# A nanobody against a cyclic-phosphate processing Receiver domain, edit by edit

The target was a cyclic-phosphate processing Receiver domain-containing protein, or possibly one domain of it: MGIYKLFLDDIREVSTVYPSLSNDDFIIVRNFEDFKQVIIEKGLPSFISFDNDLGLNPDGTLAPDGYTATKWLVYESGLDLKELKFKVHSANPVAKKQIESLLNNYIQFLNKS

The starting binder was a nanobody (VHH) of 120 residues: EVQLVESGGGLVKPGGSLRLSCAASGFTFSDYIMAWFRQAPGKEREFVSAIDTRGGTLYADSVKGRFTISRDNAKNSLYLQMNSLRAEDTAVYYCAAIWLSSEDPGYPYWGQGTLVTVSS

Backbone model:
């Protein structure tokens, strides 16, 4: 587990979402590919703040979203998520529930074993 | 039933302007990403511009600075203001829509298209 925090958002800065927090300890990633690359290079962060809507690909199609990043983290990354802390800062209530449920259920499963 | 109906196409001289409209129905418009694509004769359909549910915009490099996408959620309408038109802008222009949380990145909903001809 790395000693860093990760902020996944295509547009905003950390202080826009969390006014009392500083950007100094965060890595900001703007898309799913950079989310994967940072975690592959630096290991699992201690904290992730997820947006869901990550905008569009250059060809106008829908870019992979925060729920896609969550599915990669749980199903593909091979990382031990037991100690991961997270929040979902998306205004999309469906996506927020999907991300929270997947991570909470998986982390609960890990903690029972 | 999802429907997208384009209007505003026509013949215009190079350097001219045109405003396209797309009337949408059959879905919650404010929850959809809206886009314009175009297809010139004998070419593949290409991306022109998109506007997300938060008002963020994206433009193809070929139209950036000349075209402006906008939406009016109260009227369920999408617009494309096209300025400084060129012969290479001649195409059928399509309105397209995708749900903001779709798992498929491709647009499932399309209008019938409106023809824009830029000619002397």
């Amino acid at each position: 587990m790395g000693i860093y925090k990760l902020f996944l958002d295509d547009i905003r800065e950390v202080s826009t979402v969390y006014p009392s927090l500083s950007n100094d300890d965060f890595i900001i990633v703007r898309n799913f590919e950079d989310f994967k690359q940072v975690i592959i290079e630096k290991g699992l962060p201690s904290f992730i703040s997820f947006d869901n809507d990550l905008g569009l690909n250059p060809d106008g199609t829908l870019a992979p979203d925060g729920y896609t990043a969550t599915k990669w983290l749980v199903y593909e990354s091979g990382l031990d998520l037991k100690e991961l802390k997270f929040k979902v800062h998306s205004a999309n209530p469906v996506a927020k529930k999907q991300i929270e449920s997947l991570l909470n259920n998986y982390i609960q499963f890990l903690n029972k074993s | 039933e999802v429907q997208l109906v384009e209007s505003g196409g026509g013949l215009v001289k190079p350097g001219g302007s045109l405003r396209l409209s797309c009337a949408a129905s059959g879905f919650t418009f404010s929850d959809y990403i809206m886009a314009w694509f175009r297809q010139a004769p004998g070419k593949e359909r290409e991306f022109v511009s998109a506007i997300d549910t938060r008002g963020g915009t994206l433009y193809a490099d070929s139209v950036k600075g000349r075209f402006t996408i906008s939406r009016d959620n109260a009227k369920n309408s999408l617009y494309l203001q096209m300025n400084s038109l060129r012969a290479e802008d001649t195409a059928v222009y399509y309105c397209a829509a995708i749900w903001l949380s779709s798992e498929d990145p491709g647009y499932p909903y399309w209008g019938q298209g409106t023809l824009v001809t830029v000619s002397s």

Residues are numbered sequentially along each chain, without an antibody numbering scheme. All structures and outcomes here were computed rather than measured, with each effect reflecting how a predicted interface was rated.

The site lay mostly in the target's loops. It included an acidic cluster (D10, D51 and D53) beside the nonpolar I11, a stretch from G55 to L62, and N92 just before a helix.

In the starting design, the binder's R54, in the second antigen-binding loop (CDR2), formed salt bridges with the acidic cluster. The binder's I33 (CDR1), F47 (framework), L58 (CDR2), and I98, P105 and Y107 (CDR3) lay along the target's 55–62 loop. Its L100 and S101, also in CDR3, met target N92.

## The CDR3 loop

The first design changed G to P at position 106, in CDR3, and ranked far worse than the start. The glycine had made no stable contact with the target, yet with proline the binder could not be placed with confidence. Glycine allows backbone angles that proline forbids, so the edit may have distorted the loop between binder P105 and Y107. Glycine was kept.

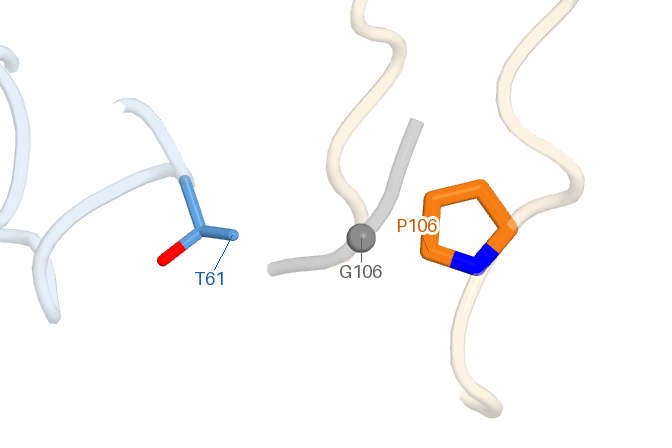
G to P at position 106 near target T61, with the variant laid onto the earlier design's pose, the old residue in gray, the new one in orange and the target in blue. The close-ups each come from a single predicted structure, whose polar contacts are dashed; some don't hold up in repeat predictions, and the text doesn't count them.

Changing L to R at position 100, also in CDR3, came out ahead in the prediction. Both side chains rested against target N92, so the direct contacts did not explain the gain. Elsewhere, a close approach between two negative charges, binder D52 and target D53, disappeared. That relief may have helped, as might a positive charge near an acidic surface. This became the best design so far.

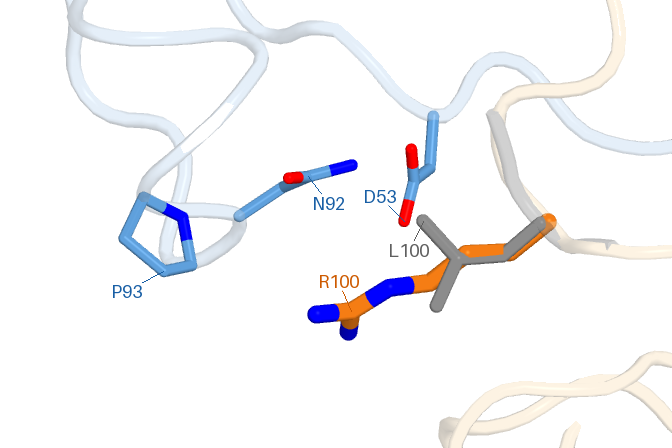
L to R at position 100, with target D53, N92 and P93.

## Around target I11 and G60

Next came G to I at position 56, in CDR2, which ranked better. Where glycine had offered no lasting contact, isoleucine lay against target I11. Bringing two nonpolar side chains together shields both from water, which probably outweighed the loss of the contact between binder I98 and target L62. The edit was carried forward alongside R100.

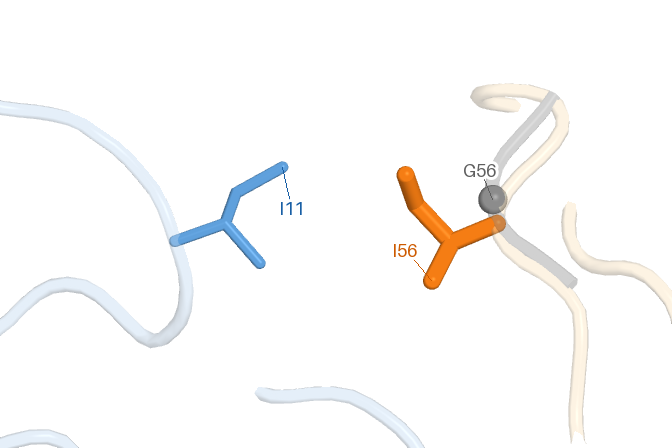
G to I at position 56, with target I11.

With Y to R at position 107, in CDR3, the design fell far behind in the prediction. The tyrosine had lain against target G60 and hydrogen-bonded to its backbone, while the arginine variant gave no reliable placement from which to read contacts. A glycine leaves its backbone exposed, and a flat ring with a hydroxyl plausibly suited that surface better than a flexible, charged chain. Tyrosine stayed.

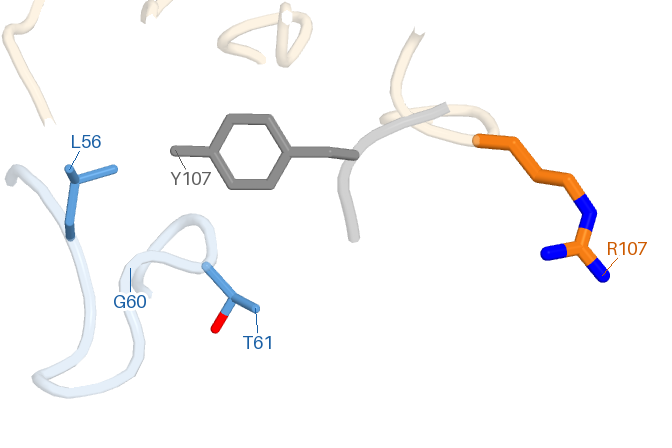
Y to R at position 107, laid onto the earlier design's pose, with target L56, G60 and T61.

## CDR2, the acidic cluster and the adjoining loop

An edit of R to L at position 54, in CDR2, ranked far worse. In the best design so far, this arginine formed a salt bridge with target D10 and a hydrogen bond to the backbone of target D53. Leucine can make neither with its side chain, and it found no consistent contact. Binder I98 regained target L62, but that apparently did little to offset the lost polar bonds, and the edit was dropped.

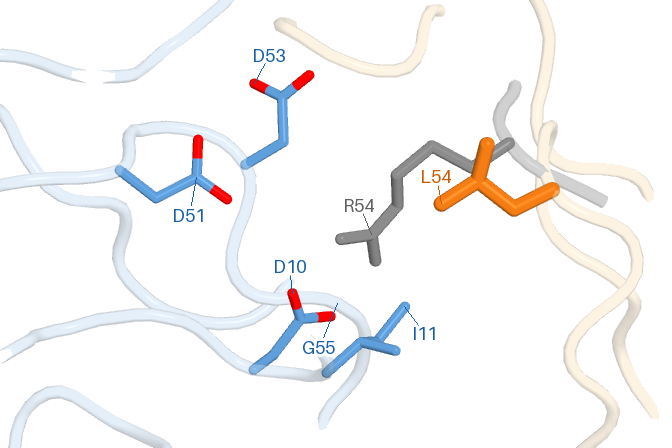
R to L at position 54, with target D10, I11, D51, D53 and G55.

The design with L to Y at position 58, also in CDR2, came out ahead. Leucine had contacted target L56 and P58, whereas tyrosine covered target G55 and L56. Binder R54 also settled against target D53. The broad ring may have fitted the exposed backbone at the glycine while helping to seat the rest of CDR2. Y58 joined I56 and R100 in the best design so far.

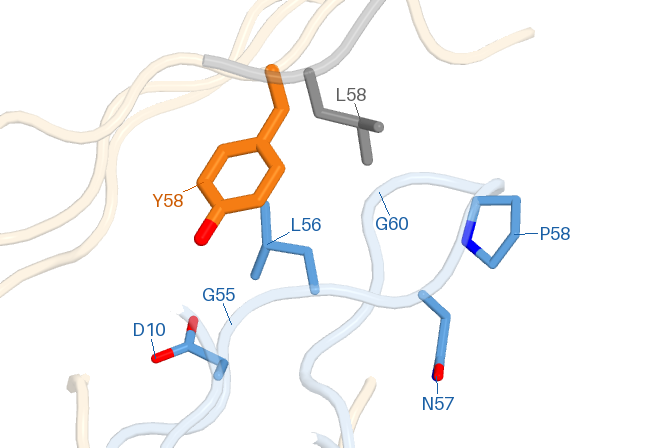
L to Y at position 58, with target residues including G55, L56 and P58.

## Target N92 and the nearby aspartates

Changing S to Y at position 101, in CDR3, ranked worse. Serine's hydrogen bond to target N92 gave way to simple packing against that residue. CDR2 was affected too: binder R54 exchanged its backbone hydrogen bond and packing at target D53 for a salt bridge, binder D52 again approached that aspartate, and binder Y58 lost target G55. The large ring probably shifted the binder on the site. Serine was retained.

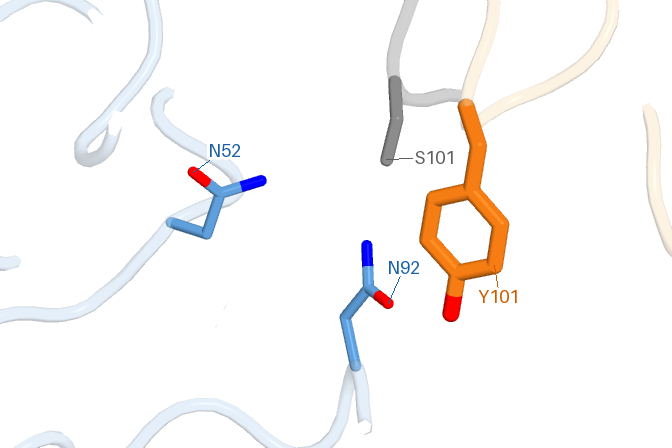
S to Y at position 101, with target N52 and N92.

Back in CDR2, R to N at position 54 came out behind the best design so far. Arginine's links to target D10 and D53 were lost, and asparagine held no stable contact in their place. Polarity alone seemed insufficient in a short, uncharged side chain, and arginine stayed.

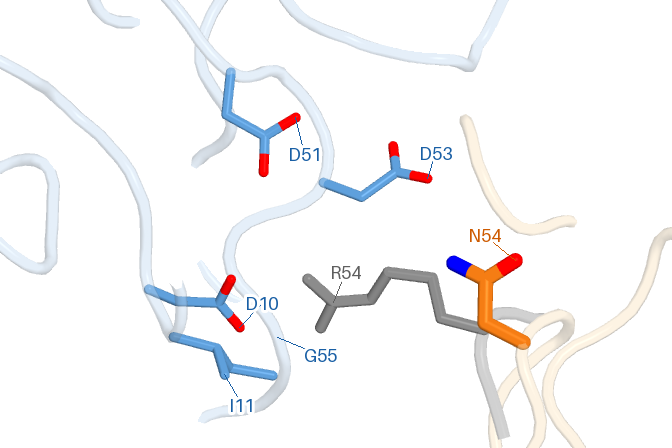
R to N at position 54, with target D10, D51 and D53 among the residues drawn.

In CDR3, R to S at position 100 ranked worse and was set aside. Arginine had rested against target N92, while serine only grazed target D53, L62 and N92. It was probably too short to fill the space, and it also removed a positive charge near the aspartates.

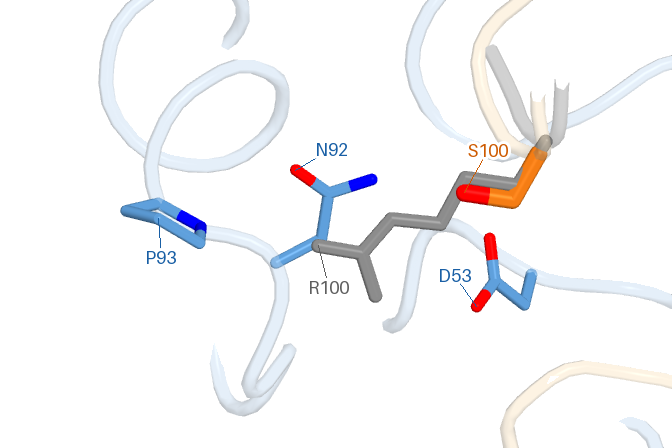
R to S at position 100, with target D53, N92 and P93.

## CDR3 between target L62 and N92

An edit of P to L at position 105 left the design far behind in the prediction. Leucine still touched target L62, as proline had, but the hydrogen bond between the two backbones was gone. Proline's ring restricts its own backbone and may have held CDR3 in the shape that bond required. A side chain can thus matter to a bond in which it takes no direct part. Proline was kept.

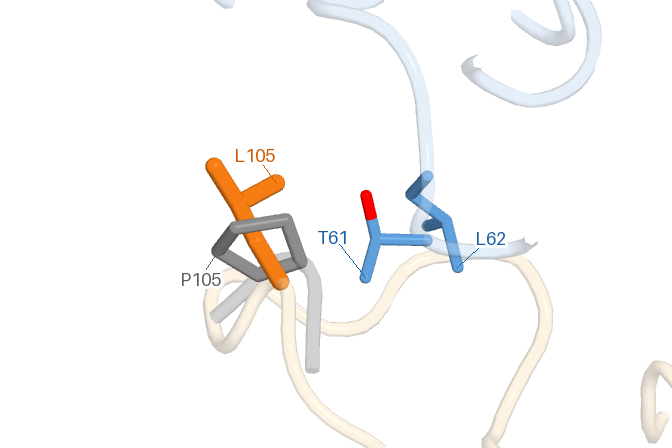
P to L at position 105, with target T61 and L62.

The next design, R to N at position 100, ranked worse. Asparagine lost the contact with target N92 and merely brushed target D53 and L62, while binder Y58 slipped off target G55. Leucine and arginine had both lain against N92, which the small polar residues failed to do. This suggested that a longer carbon chain supplied the contact, with charge perhaps adding to it. Arginine remained.

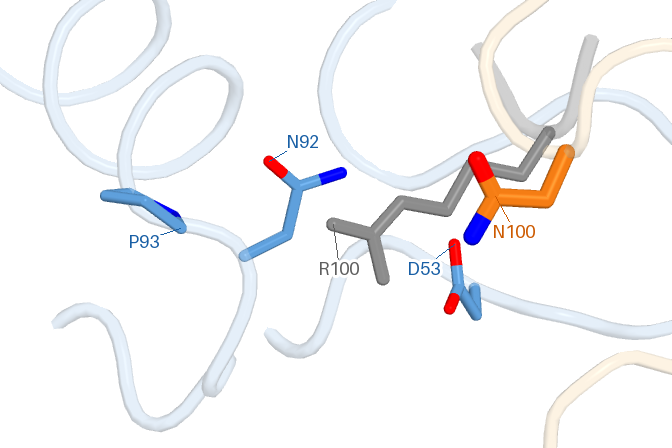
R to N at position 100, with target D53, N92 and P93.

One residue along, S to I at position 101 came out far behind and was discarded. Isoleucine has no hydroxyl to replace serine's hydrogen bond to target N92, and it made only glancing contact there. Both replacements at this position were larger and lost that bond. The contacts did not settle why isoleucine fared worse than tyrosine, though its branching close to the backbone may have been harder to accommodate.

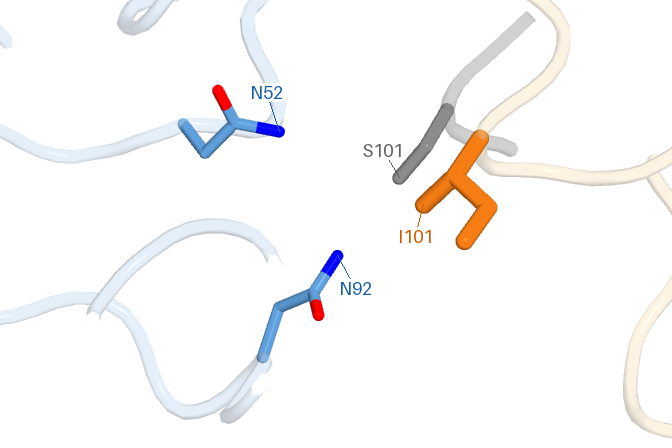
S to I at position 101, with target N52 and N92.

## The tip and base of CDR2

With R to Q at position 54, the design ranked worse than the best so far. Glutamine only skimmed target D53, keeping neither the hydrogen bond to its backbone nor the salt bridge to target D10. Although longer than asparagine, it seemed no substitute for arginine's charged tip, and it was not adopted.

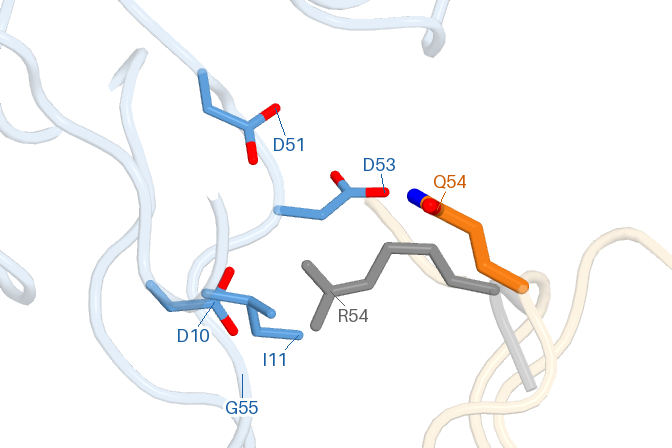
R to Q at position 54, with target D10, I11, D51, D53 and G55.

At the base of CDR2, A to F at position 50 ranked far worse. Alanine had lightly touched target L56, and with phenylalanine no trustworthy arrangement of the complex emerged. The ring may have crowded the space where the target's loop sat, although no dependable structure showed this. A light contact need not mean there is room to spare. Alanine stayed.

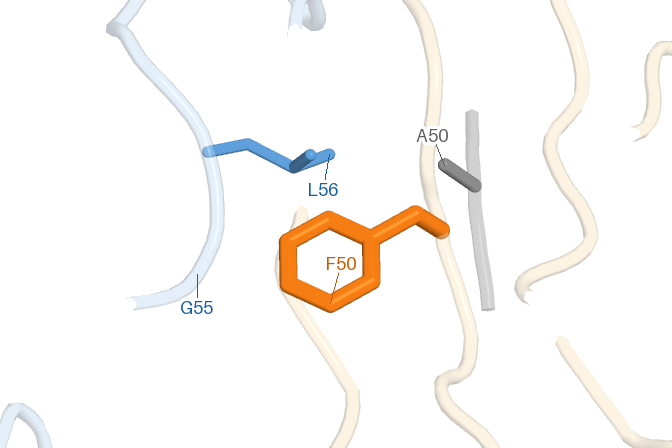
A to F at position 50, with target G55 and L56.

Changing R to Y at position 54 came out behind in the prediction. Tyrosine lay against target D53 and hydrogen-bonded to it, and binder E103 gained a salt bridge with target K71. Arginine's salt bridge to target D10 was lost, however, and the new contacts apparently did not make up for it. The edit was not kept.

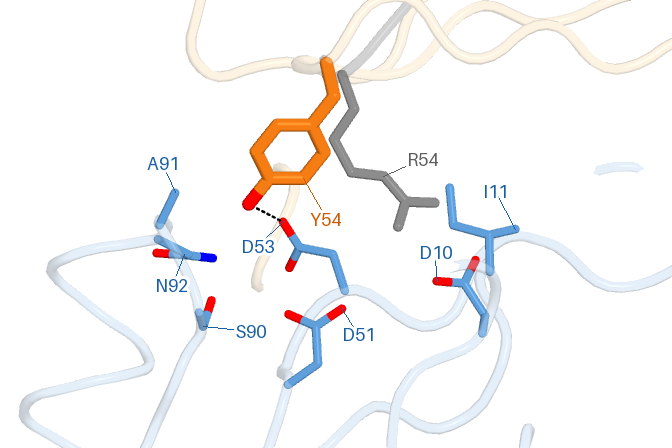
R to Y at position 54, with target residues including D10, D51, D53 and N92.

The design carrying R to K at position 54 ranked worse. Lysine preserved the positive charge but made only faint contact with target D10, D51 and D53, without arginine's salt bridge or backbone hydrogen bond. Arginine's flat guanidinium group can donate hydrogen bonds across a wider span than lysine's amine, so geometry probably mattered along with charge. Arginine was retained.

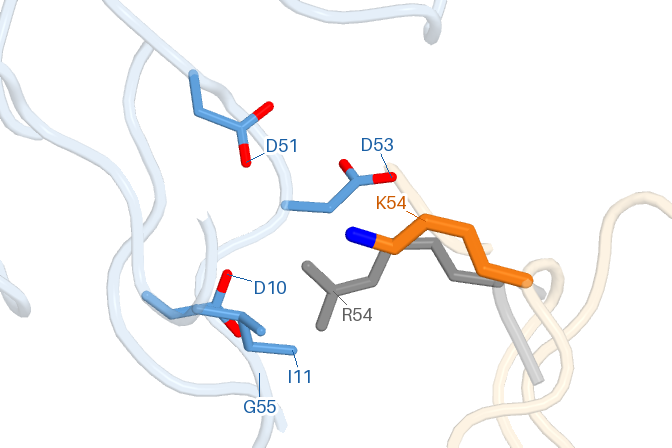
R to K at position 54, with target D10, I11, D51, D53 and G55.

## CDR3 at target G60

An edit of Y to Q at position 107 came out far behind. Glutamine kept neither tyrosine's hold on target G60 nor any other lasting contact. Binder S101 also lost its hydrogen bond to target N92, and binder P105 lost target L62, while binder S102 formed new hydrogen bonds with target D65 and T68. Together with the arginine variant, this rearrangement suggested that tyrosine helped position CDR3 as a whole. The edit was dropped.

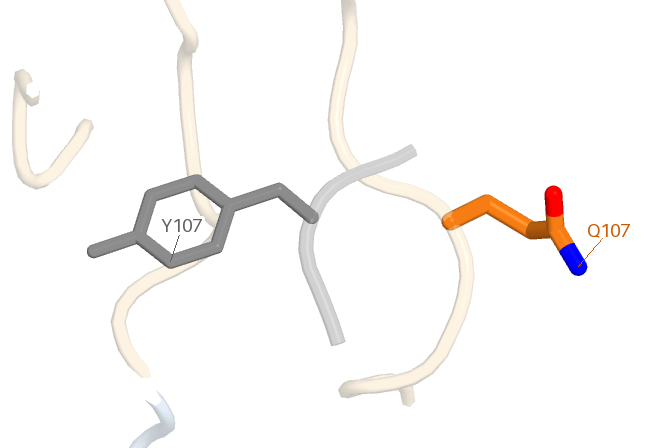
Y to Q at position 107, with the old binder laid onto the new pose and no target residue close enough to be drawn.

## The whole interface

The best design overall combined G to I at position 56, L to Y at position 58 and L to R at position 100. It ranked far better than the start, and its interface was predicted with confidence.

Its sequence was: EVQLVESGGGLVKPGGSLRLSCAASGFTFSDYIMAWFRQAPGKEREFVSAIDTRGITYYADSVKGRFTISRDNAKNSLYLQMNSLRAEDTAVYYCAAIWRSSEDPGYPYWGQGTLVTVSS

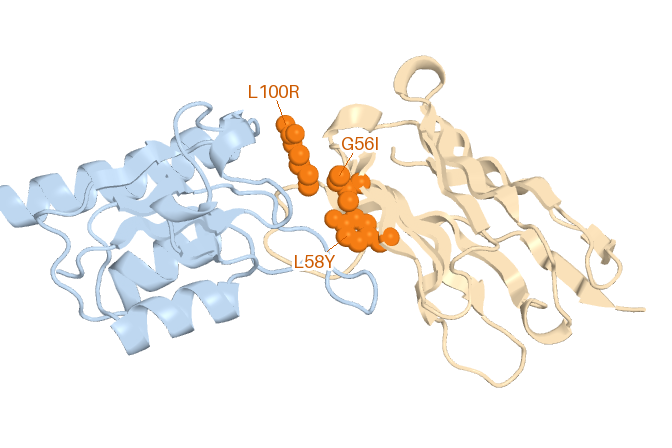
The whole final complex, with the target in pale blue, the binder in pale orange and the side chains that differ from the start as orange spheres.

In the binder's CDR2, the predictions favored arginine at position 54 to link target D10 with the backbone of target D53. Beside it, they preferred a nonpolar isoleucine at 56 against target I11 and a tyrosine at 58 over target G55 and L56. Binder I33 contacted target L56, and binder F47 met target D59 and G60, but neither was varied.

In CDR3, they favored a long, positive arginine at 100 and a small, hydrogen-bonding serine at 101, both at target N92. Proline at 105 and tyrosine at 107 secured the target's backbone at L62 and G60.

The predictions argued against replacing binder R54, even with lysine, and against small polar residues at 100 or bulky ones at 50 and 101. They also strongly disfavored every edit tried in the binder's P105–G106–Y107 segment, whose shape appeared to hold CDR3 against the target's loop.